Mutating an antibody Fv against a bacterial HigA family addiction module antitoxin

The target was a HigA family antitoxin, or possibly one domain of it: MVPRTRIPTHPGVILLREFLETVGISPAKLARHLGVPRSKVREIVSGTSAVEADMAWLLAGAFGTSPEFWIRLQNAYDLAVSRQARTDERLTGRV

The starting Fv, its heavy (H:) and light (L:) chains each numbered sequentially, was: VH: EVQLVESGGGLVQPGGSLRLSCAASGFNIDHHEIHWVRQAPGKGLEWVAAIGVDGEITYYADSVKGRFTISADTSKNTAYLQMNSLRAEDTAVYYCSRFHKILGLSVWGQGTLVTVSS VL: DIQMTQSPSSLSASVGDRVTITCRASQDIKNYLAWYQQKPGKAPKLLIYSADELHSGVPSRFSGSRSGTDFTLTISSLQPEDFATYYCQQGKNFWLTFGQGTKVEIK

Predicted structure:
Amino acid sequence: MVPRTRIPTHPGVILLREFLETVGISPAKLARHLGVPRSKVREIVSGTSAVEADMAWLLAGAFGTSPEFWIRLQNAYDLAVSRQARTDERLTGRV
Amino acid sequence: EVQLVESGGGLVQPGGSLRLSCAASGFNIDHHEIHWVRQAPGKGLEWVAAIGVDGEITYYADSVKGRFTISADTSKNTAYLQMNSLRAEDTAVYYCSRFHKILGLSVWGQGTLVTVSS
Amino acid sequence: DIQMTQSPSSLSASVGDRVTITCRASQDIKNYLAWYQQKPGKAPKLLIYSADELHSGVPSRFSGSRSGTDFTLTISSLQPEDFATYYCQQGKNFWLTFGQGTKVEIK
């Protein structure tokens, strides 16, 4: 029995919880500040779309992070989700 | 909720050392820029130092460069300001704060007093 | 280095007065300017970010504006709780610069 691996928080959820909610800025206001469609920010903060290179640069400029900060968070999330899926396939294959 | 709490202030002689702590709760300290800002008695606010996201980059005011070191320990969710070779003009209340370029210094601690005198 | 020249250094006003405080940046800082309120013995509190955006929970009598490198904080009708010291702060670069402060006192 292989225990489930903890999945790190999606970078969009980190953006929402730690950057936006703590100061009361809406995703729509952030989108206007970044010059991107509202839907693009909404999909990211809900955890349904990845933070890709262009968005990583925009977030870095807005919040004083590096673009690599966002990309590393996204990569960690993606790898953990993939690892969990591969573990589940092994368990169901050995029933 | 979101909170920063400074500690480690006190009375120290000139030439001495002191380490300040800035404990964060409600967010991960290594995800944000942390700044130290000081205020001498009866004076205005003076920026001192900053540590960038993931602790990759540090910045210092000229008045403290070479004497102060900012760092962070992610396992304790705490930033530190190591102050060496202290001078009377370093006497101040030291605040830590979280900075974002578009949002400014939105979260502040309560401050900790450092007094440097003979 | 970016210098922030804040004026006046102090002012006396009555409840209900309109108060205006200015900061001038020594070079273009776009809208990376914040205003803070500080009461004696307390940490500063963010009022305005990005030159003209009200921080959550700040009363609407506070407003900020920008004209080039000149920035203004306005209190439209001064209230008793507004007697404090106000600071502007530029954040365009990684190192921050504060104005010298404006003490608003009761007349």

Every structure and binding outcome here was predicted, and nothing was measured.

The first mutant put proline in place of both H:Arg98 and L:Glu53, and the modelled interaction stayed about the same. The arginine's hydrogen bonds to the target's Thr22 and Glu18 backbone disappeared, as did the glutamate's salt bridges with Lys29 and Arg32 (target residues carry no prefix). H:Leu103 gained contact with Ile25. The lost polar contacts seemed dispensable here, and the starting design remained the running best.

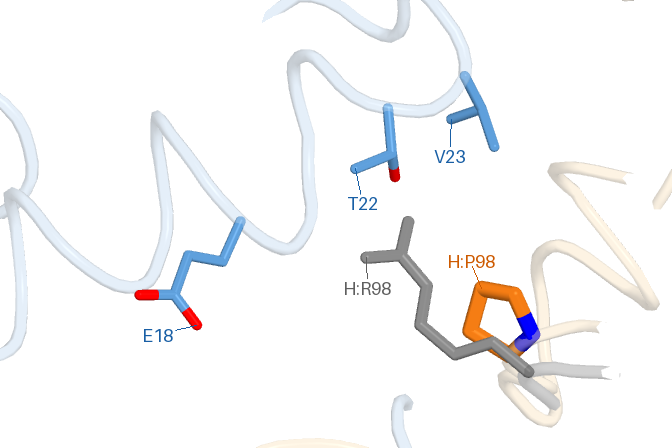
Proline (new, orange) in place of H:Arg98 (old, gray), with the target's Glu18, Thr22 and Val23 in blue. These views use one predicted model apiece and draw its polar contacts as dashes; the description keeps to bonds found in a majority of the models.

With threonine in place of H:Asn28 and phenylalanine in place of H:His100, the modelled interaction became much stronger. In CDR-H1, the threonine kept a hydrogen bond to Glu18 and added one through the backbone. In CDR-H3, the phenylalanine lay against Phe19 and Phe63, as histidine had, and also reached Val23. Nearby, H:Lys101 took over contact with Phe63 from H:Ile102, and H:Leu103 met Ile25. A nonpolar ring plausibly suited this hydrophobic patch, though neither mutation was tested alone. Both entered the running best.

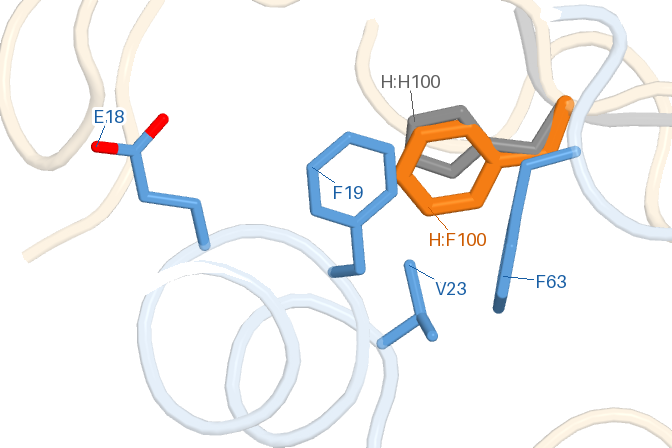
Phenylalanine in place of H:His100, with Glu18, Phe19, Val23 and Phe63.

Tyrosine in place of H:Phe27 made the modelled interaction much weaker. Either ring rested against Glu18, while H:Lys101 lost its packing against Phe63. These contacts did not explain why an added hydroxyl cost so much.

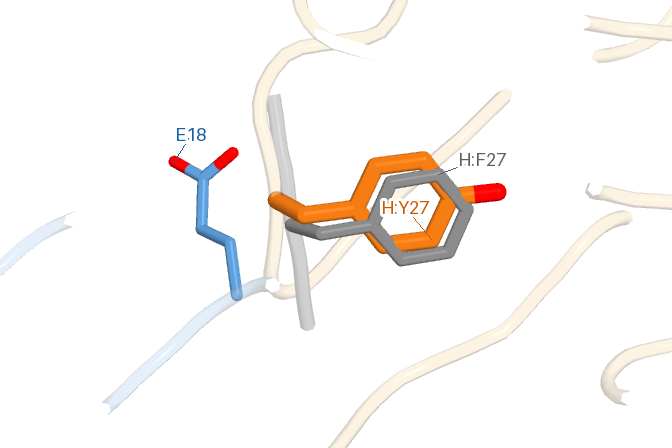
Tyrosine in place of H:Phe27, beside Glu18.

Leucine in place of H:Thr28, together with aspartate in place of H:His31, weakened the modelled interaction sharply. Both original residues had hydrogen-bonded to Glu18, and the histidine had also nestled against Ile14, Glu18 and Phe69. The mutant could not be placed reliably on the target. Leucine's side chain cannot hydrogen-bond, and aspartate may have repelled Glu18, so either could have contributed.

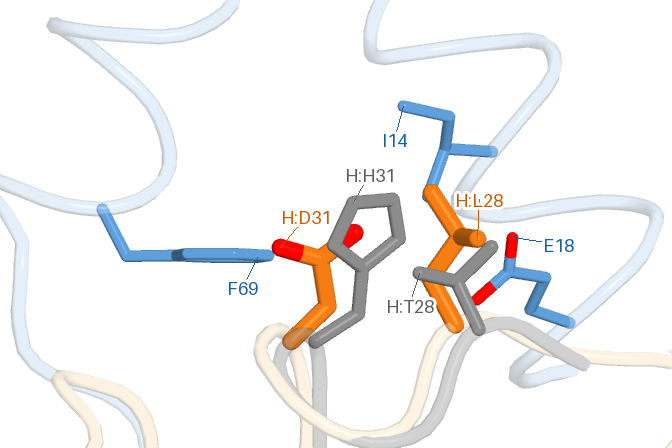
Leucine in place of H:Thr28 and aspartate in place of H:His31, overlaid on the earlier pose with Ile14, Glu18 and Phe69.

When isoleucine went in place of H:His31, the modelled interaction was far weaker than in the running best. No dependable binding pose emerged. A purely hydrophobic side chain apparently could not replace a ring that both packed and hydrogen-bonded to Glu18.

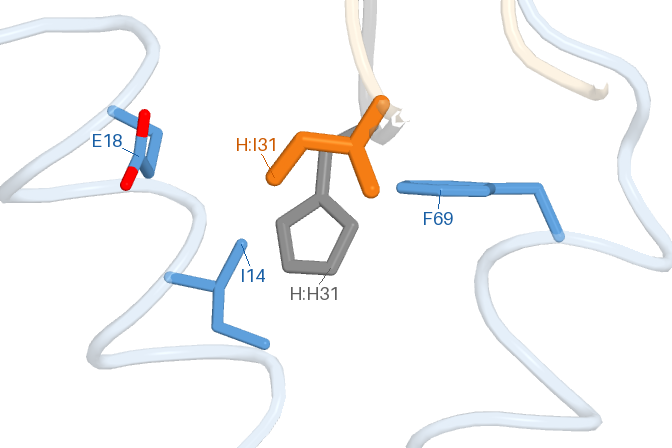
Isoleucine in place of H:His31, with Ile14, Glu18 and Phe69.

Tyrosine in place of H:Phe100 gave a much weaker modelled interaction. The ring still touched Phe19, Val23 and Phe63, and the tyrosine added a hydrogen bond to the Glu18 backbone, while H:Lys101 stopped packing against Phe63. The new bond perhaps failed to repay the cost of burying a hydroxyl among hydrophobic residues.

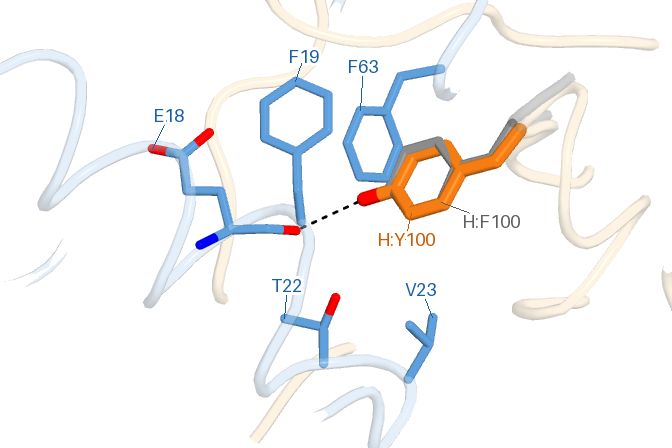
Tyrosine in place of H:Phe100, with Glu18, Phe19, Val23 and Phe63.

The next mutant carried glutamate in place of H:Asp54 and leucine in place of H:Ile102, and the modelled interaction grew stronger. In CDR-H2, the longer glutamate preserved the salt bridge with Arg72 and also leaned on Phe69. Leucine retained isoleucine's contacts with His33 and Ala62, including the backbone-to-backbone hydrogen bond with Ala62, and L:Glu53 gained contact with His33. The extra packing may have helped, but the credit could not be divided. Both mutations were carried forward.

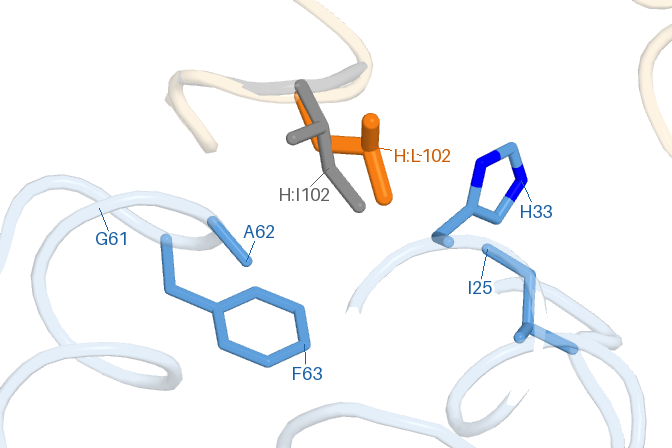
Leucine in place of H:Ile102, with Ile25, His33, Ala62 and Phe63.

Putting valine in place of H:Leu102 left the modelled interaction much weaker. Valine kept the same partners and backbone bond, but H:Lys101 no longer packed against Phe63, nor L:Glu53 against His33. The shorter side chain may have shifted its surroundings, though its own contacts did not account for the drop.

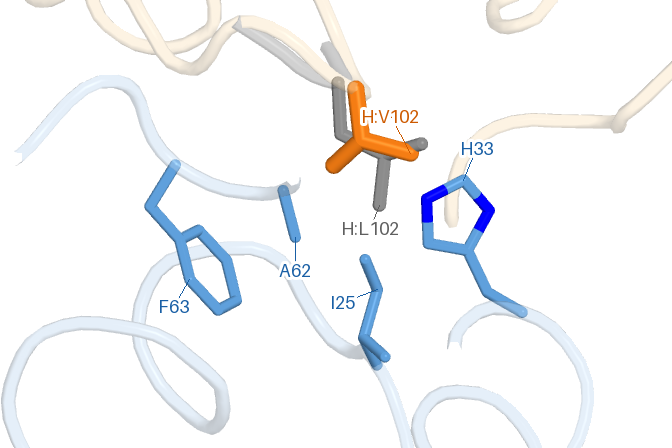
Valine in place of H:Leu102, with Ile25, His33, Ala62 and Phe63.

With leucine in place of H:His32, the modelled interaction weakened greatly. This CDR-H1 histidine had hydrogen-bonded to Glu18 while lying against Glu18 and Phe19, and without it the predicted pose was uncertain. As at H:31, the site seemed to need a polar partner for Glu18 as well as bulk.

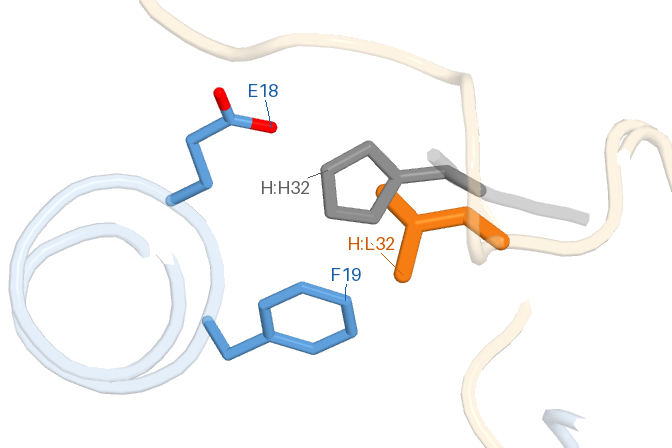
Leucine in place of H:His32, overlaid on the earlier pose with Glu18 and Phe19.

Pairing leucine in place of H:Phe100 with tryptophan in place of H:Ser106 made the modelled interaction weaker. Leucine held on to Phe19 and Phe63 but lost Val23. Tryptophan covered Thr22 and Val23, where serine had only grazed Val23. One reading was that this added bulk could not make up for the missing phenyl ring, although the two effects were not separated.

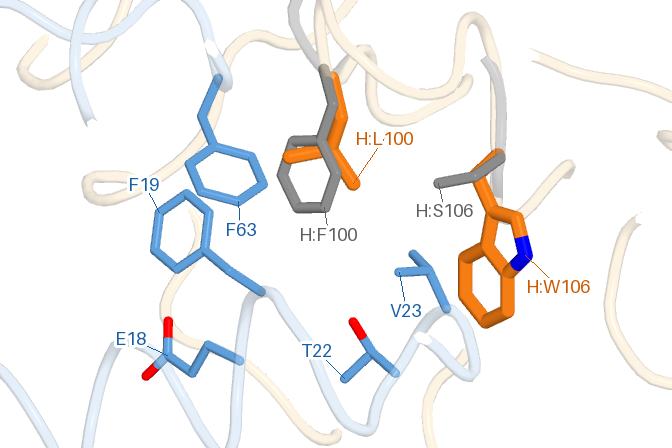
Leucine in place of H:Phe100 and tryptophan in place of H:Ser106, with Phe19, Thr22, Val23 and Phe63.

Phenylalanine in place of H:Leu103 made the modelled interaction much stronger. Leucine had touched Val23 and Ile25, and the ring kept both while extending to His33 and Phe63. Meanwhile H:Leu102 gave up packing against His33, and H:Lys101 against Phe63. One broad aromatic side chain probably filled this largely hydrophobic surface better than its CDR-H3 neighbours had. This single mutant became the running best.

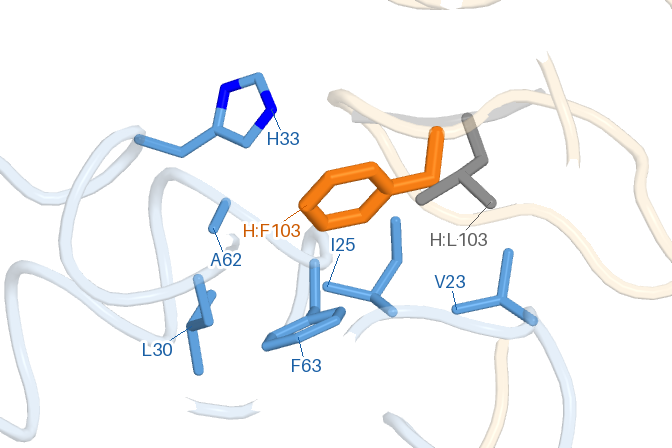
Phenylalanine in place of H:Leu103, with Val23, Ile25, His33 and Phe63.

Threonine in place of H:Leu102, with isoleucine in place of H:Val107, left the modelled interaction essentially unchanged. Threonine kept the packing and backbone bond with Ala62 and added a hydrogen bond to that residue's backbone. Isoleucine, like valine before it, only brushed Thr22. With H:Phe103 now against His33, the side chain at H:102 may have mattered less. Neither mutation was kept.

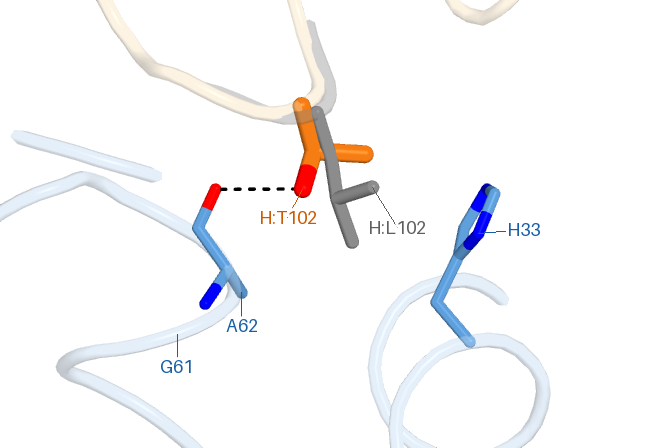
Threonine in place of H:Leu102, with His33, Gly61 and Ala62.

For tyrosine in place of H:Arg98 and isoleucine in place of H:Phe100, the modelled interaction came out far weaker. Tyrosine still bonded to the Glu18 backbone but merely packed against Thr22, and isoleucine touched Phe19 and Phe63 without reaching Val23. Elsewhere, H:Thr28 lost a hydrogen bond to Glu18, H:Phe103 left His33, and H:Lys101 exchanged its backbone bond with Phe63 for contact with Gly64. Such scattered changes suggested that the pair had disturbed how the loops sat.

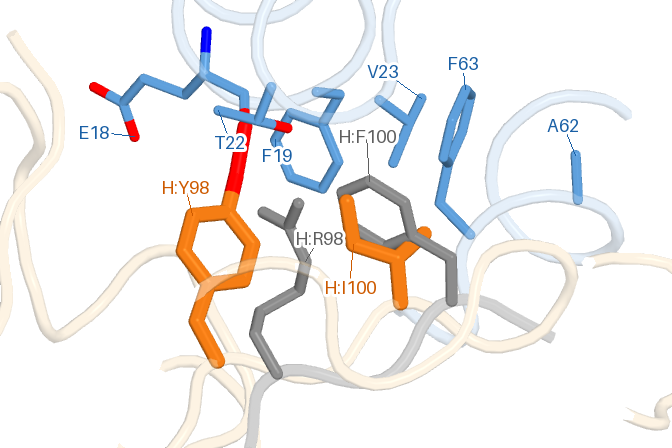
Tyrosine in place of H:Arg98 and isoleucine in place of H:Phe100, with Glu18, Phe19, Thr22, Val23 and Phe63.

Histidine in place of H:Phe100 and leucine in place of the framework residue L:Tyr49 together produced a much weaker modelled interaction. Histidine kept Phe19 and Phe63 but missed Val23, and leucine stayed against Ile25 without tyrosine's hydrogen bond to Lys29. Also lost were the backbone bond from H:Lys101 to Phe63 and the contacts of L:Glu53 with His33 and L:His55 with Val23. This fitted a preference for phenylalanine at H:100, though the light-chain mutation could have shared the cost.

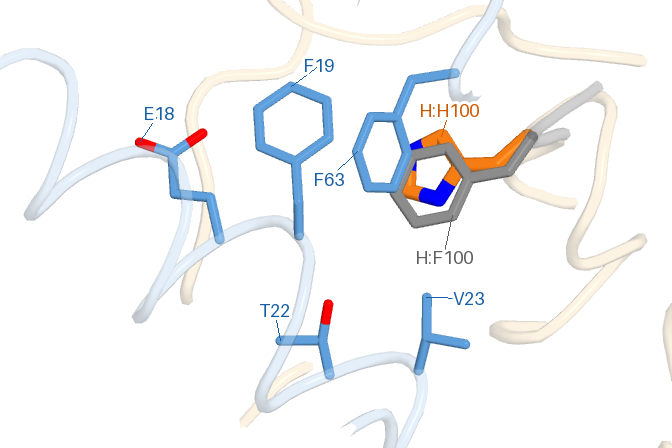
Histidine in place of H:Phe100, with Phe19, Val23 and Phe63.

A mutant with serine in place of H:Phe100 and aspartate in place of H:Lys101 showed a far weaker modelled interaction. Its pose was too uncertain to assign contacts. Serine was presumably too small and polar to cover Phe19, Val23 and Phe63, and aspartate reversed the charge of a residue whose backbone had bonded to Phe63.

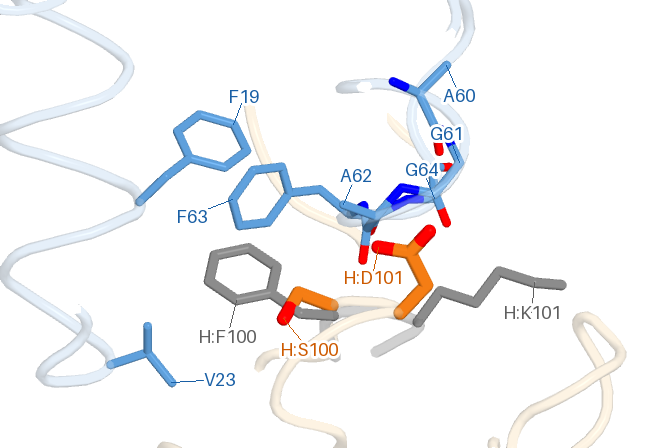
Serine in place of H:Phe100 and aspartate in place of H:Lys101, overlaid on the earlier pose with Phe19, Val23, Ala62 and Phe63.

Lysine in place of L:Leu54 made no appreciable difference to the modelled interaction. Either side chain at this CDR-L2 position scarcely reached Lys29, which probably explained the tolerance. The running best stood.

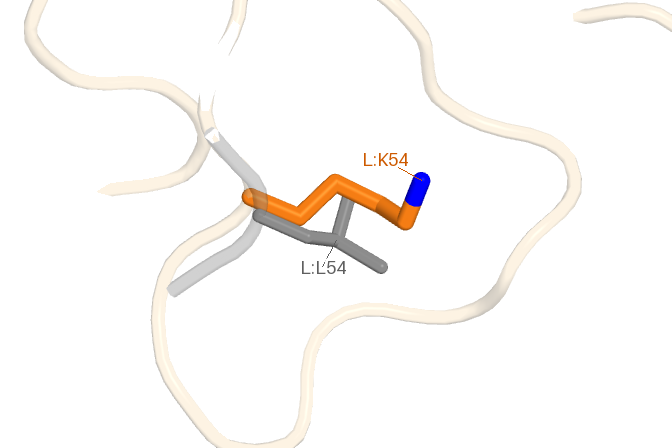
Lysine in place of L:Leu54, with no target residue near enough to be drawn.

The best design overall carried H:Thr28, H:Glu54, H:Phe100, H:Leu102 and H:Phe103. Its interface was confidently predicted, and its modelled interaction was much stronger than that of the starting design. Its sequence was: VH: EVQLVESGGGLVQPGGSLRLSCAASGFTIDHHEIHWVRQAPGKGLEWVAAIGVEGEITYYADSVKGRFTISADTSKNTAYLQMNSLRAEDTAVYYCSRFFKLFGLSVWGQGTLVTVSS VL: DIQMTQSPSSLSASVGDRVTITCRASQDIKNYLAWYQQKPGKAPKLLIYSADELHSGVPSRFSGSRSGTDFTLTISSLQPEDFATYYCQQGKNFWLTFGQGTKVEIK

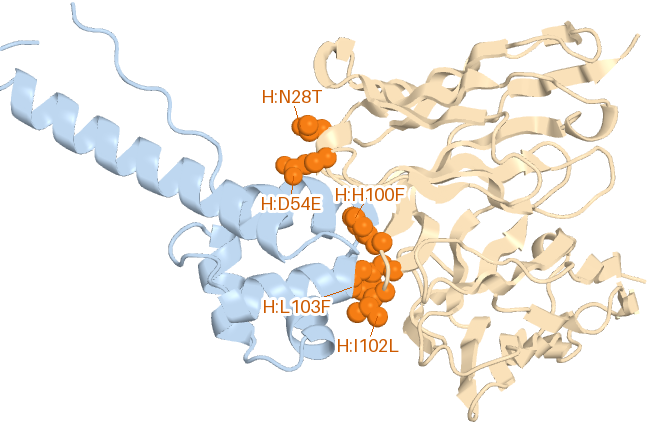
The whole final complex, with the target pale blue, the binder pale orange and the side chains changed from the start as orange spheres.

Against this target, the predictions favored phenylalanines at H:100 and H:103, covering the largely hydrophobic surface of Phe19, Val23, Ile25, His33 and Phe63. Around Glu18 they favored hydrogen-bonding side chains, with histidines at H:31 and H:32 and threonine at H:28, beside phenylalanine at H:27. The best design also paired H:Glu54 and H:Glu56 with Arg72, and bonded the backbones of H:Lys101 and H:Leu102 to Phe63 and Ala62. The individual benefits of H:Thr28 and H:Glu54 remained untested.

The predictions disfavored tyrosine at H:27 or H:100, aliphatic replacements for the CDR-H1 histidines, and valine at H:102. Every mutant that gave up H:Phe100 had a weaker modelled interaction, although most carried a second mutation. An extra hydrogen bond did not assure a predicted gain, and the clearest gain from a single mutation came from wider aromatic packing.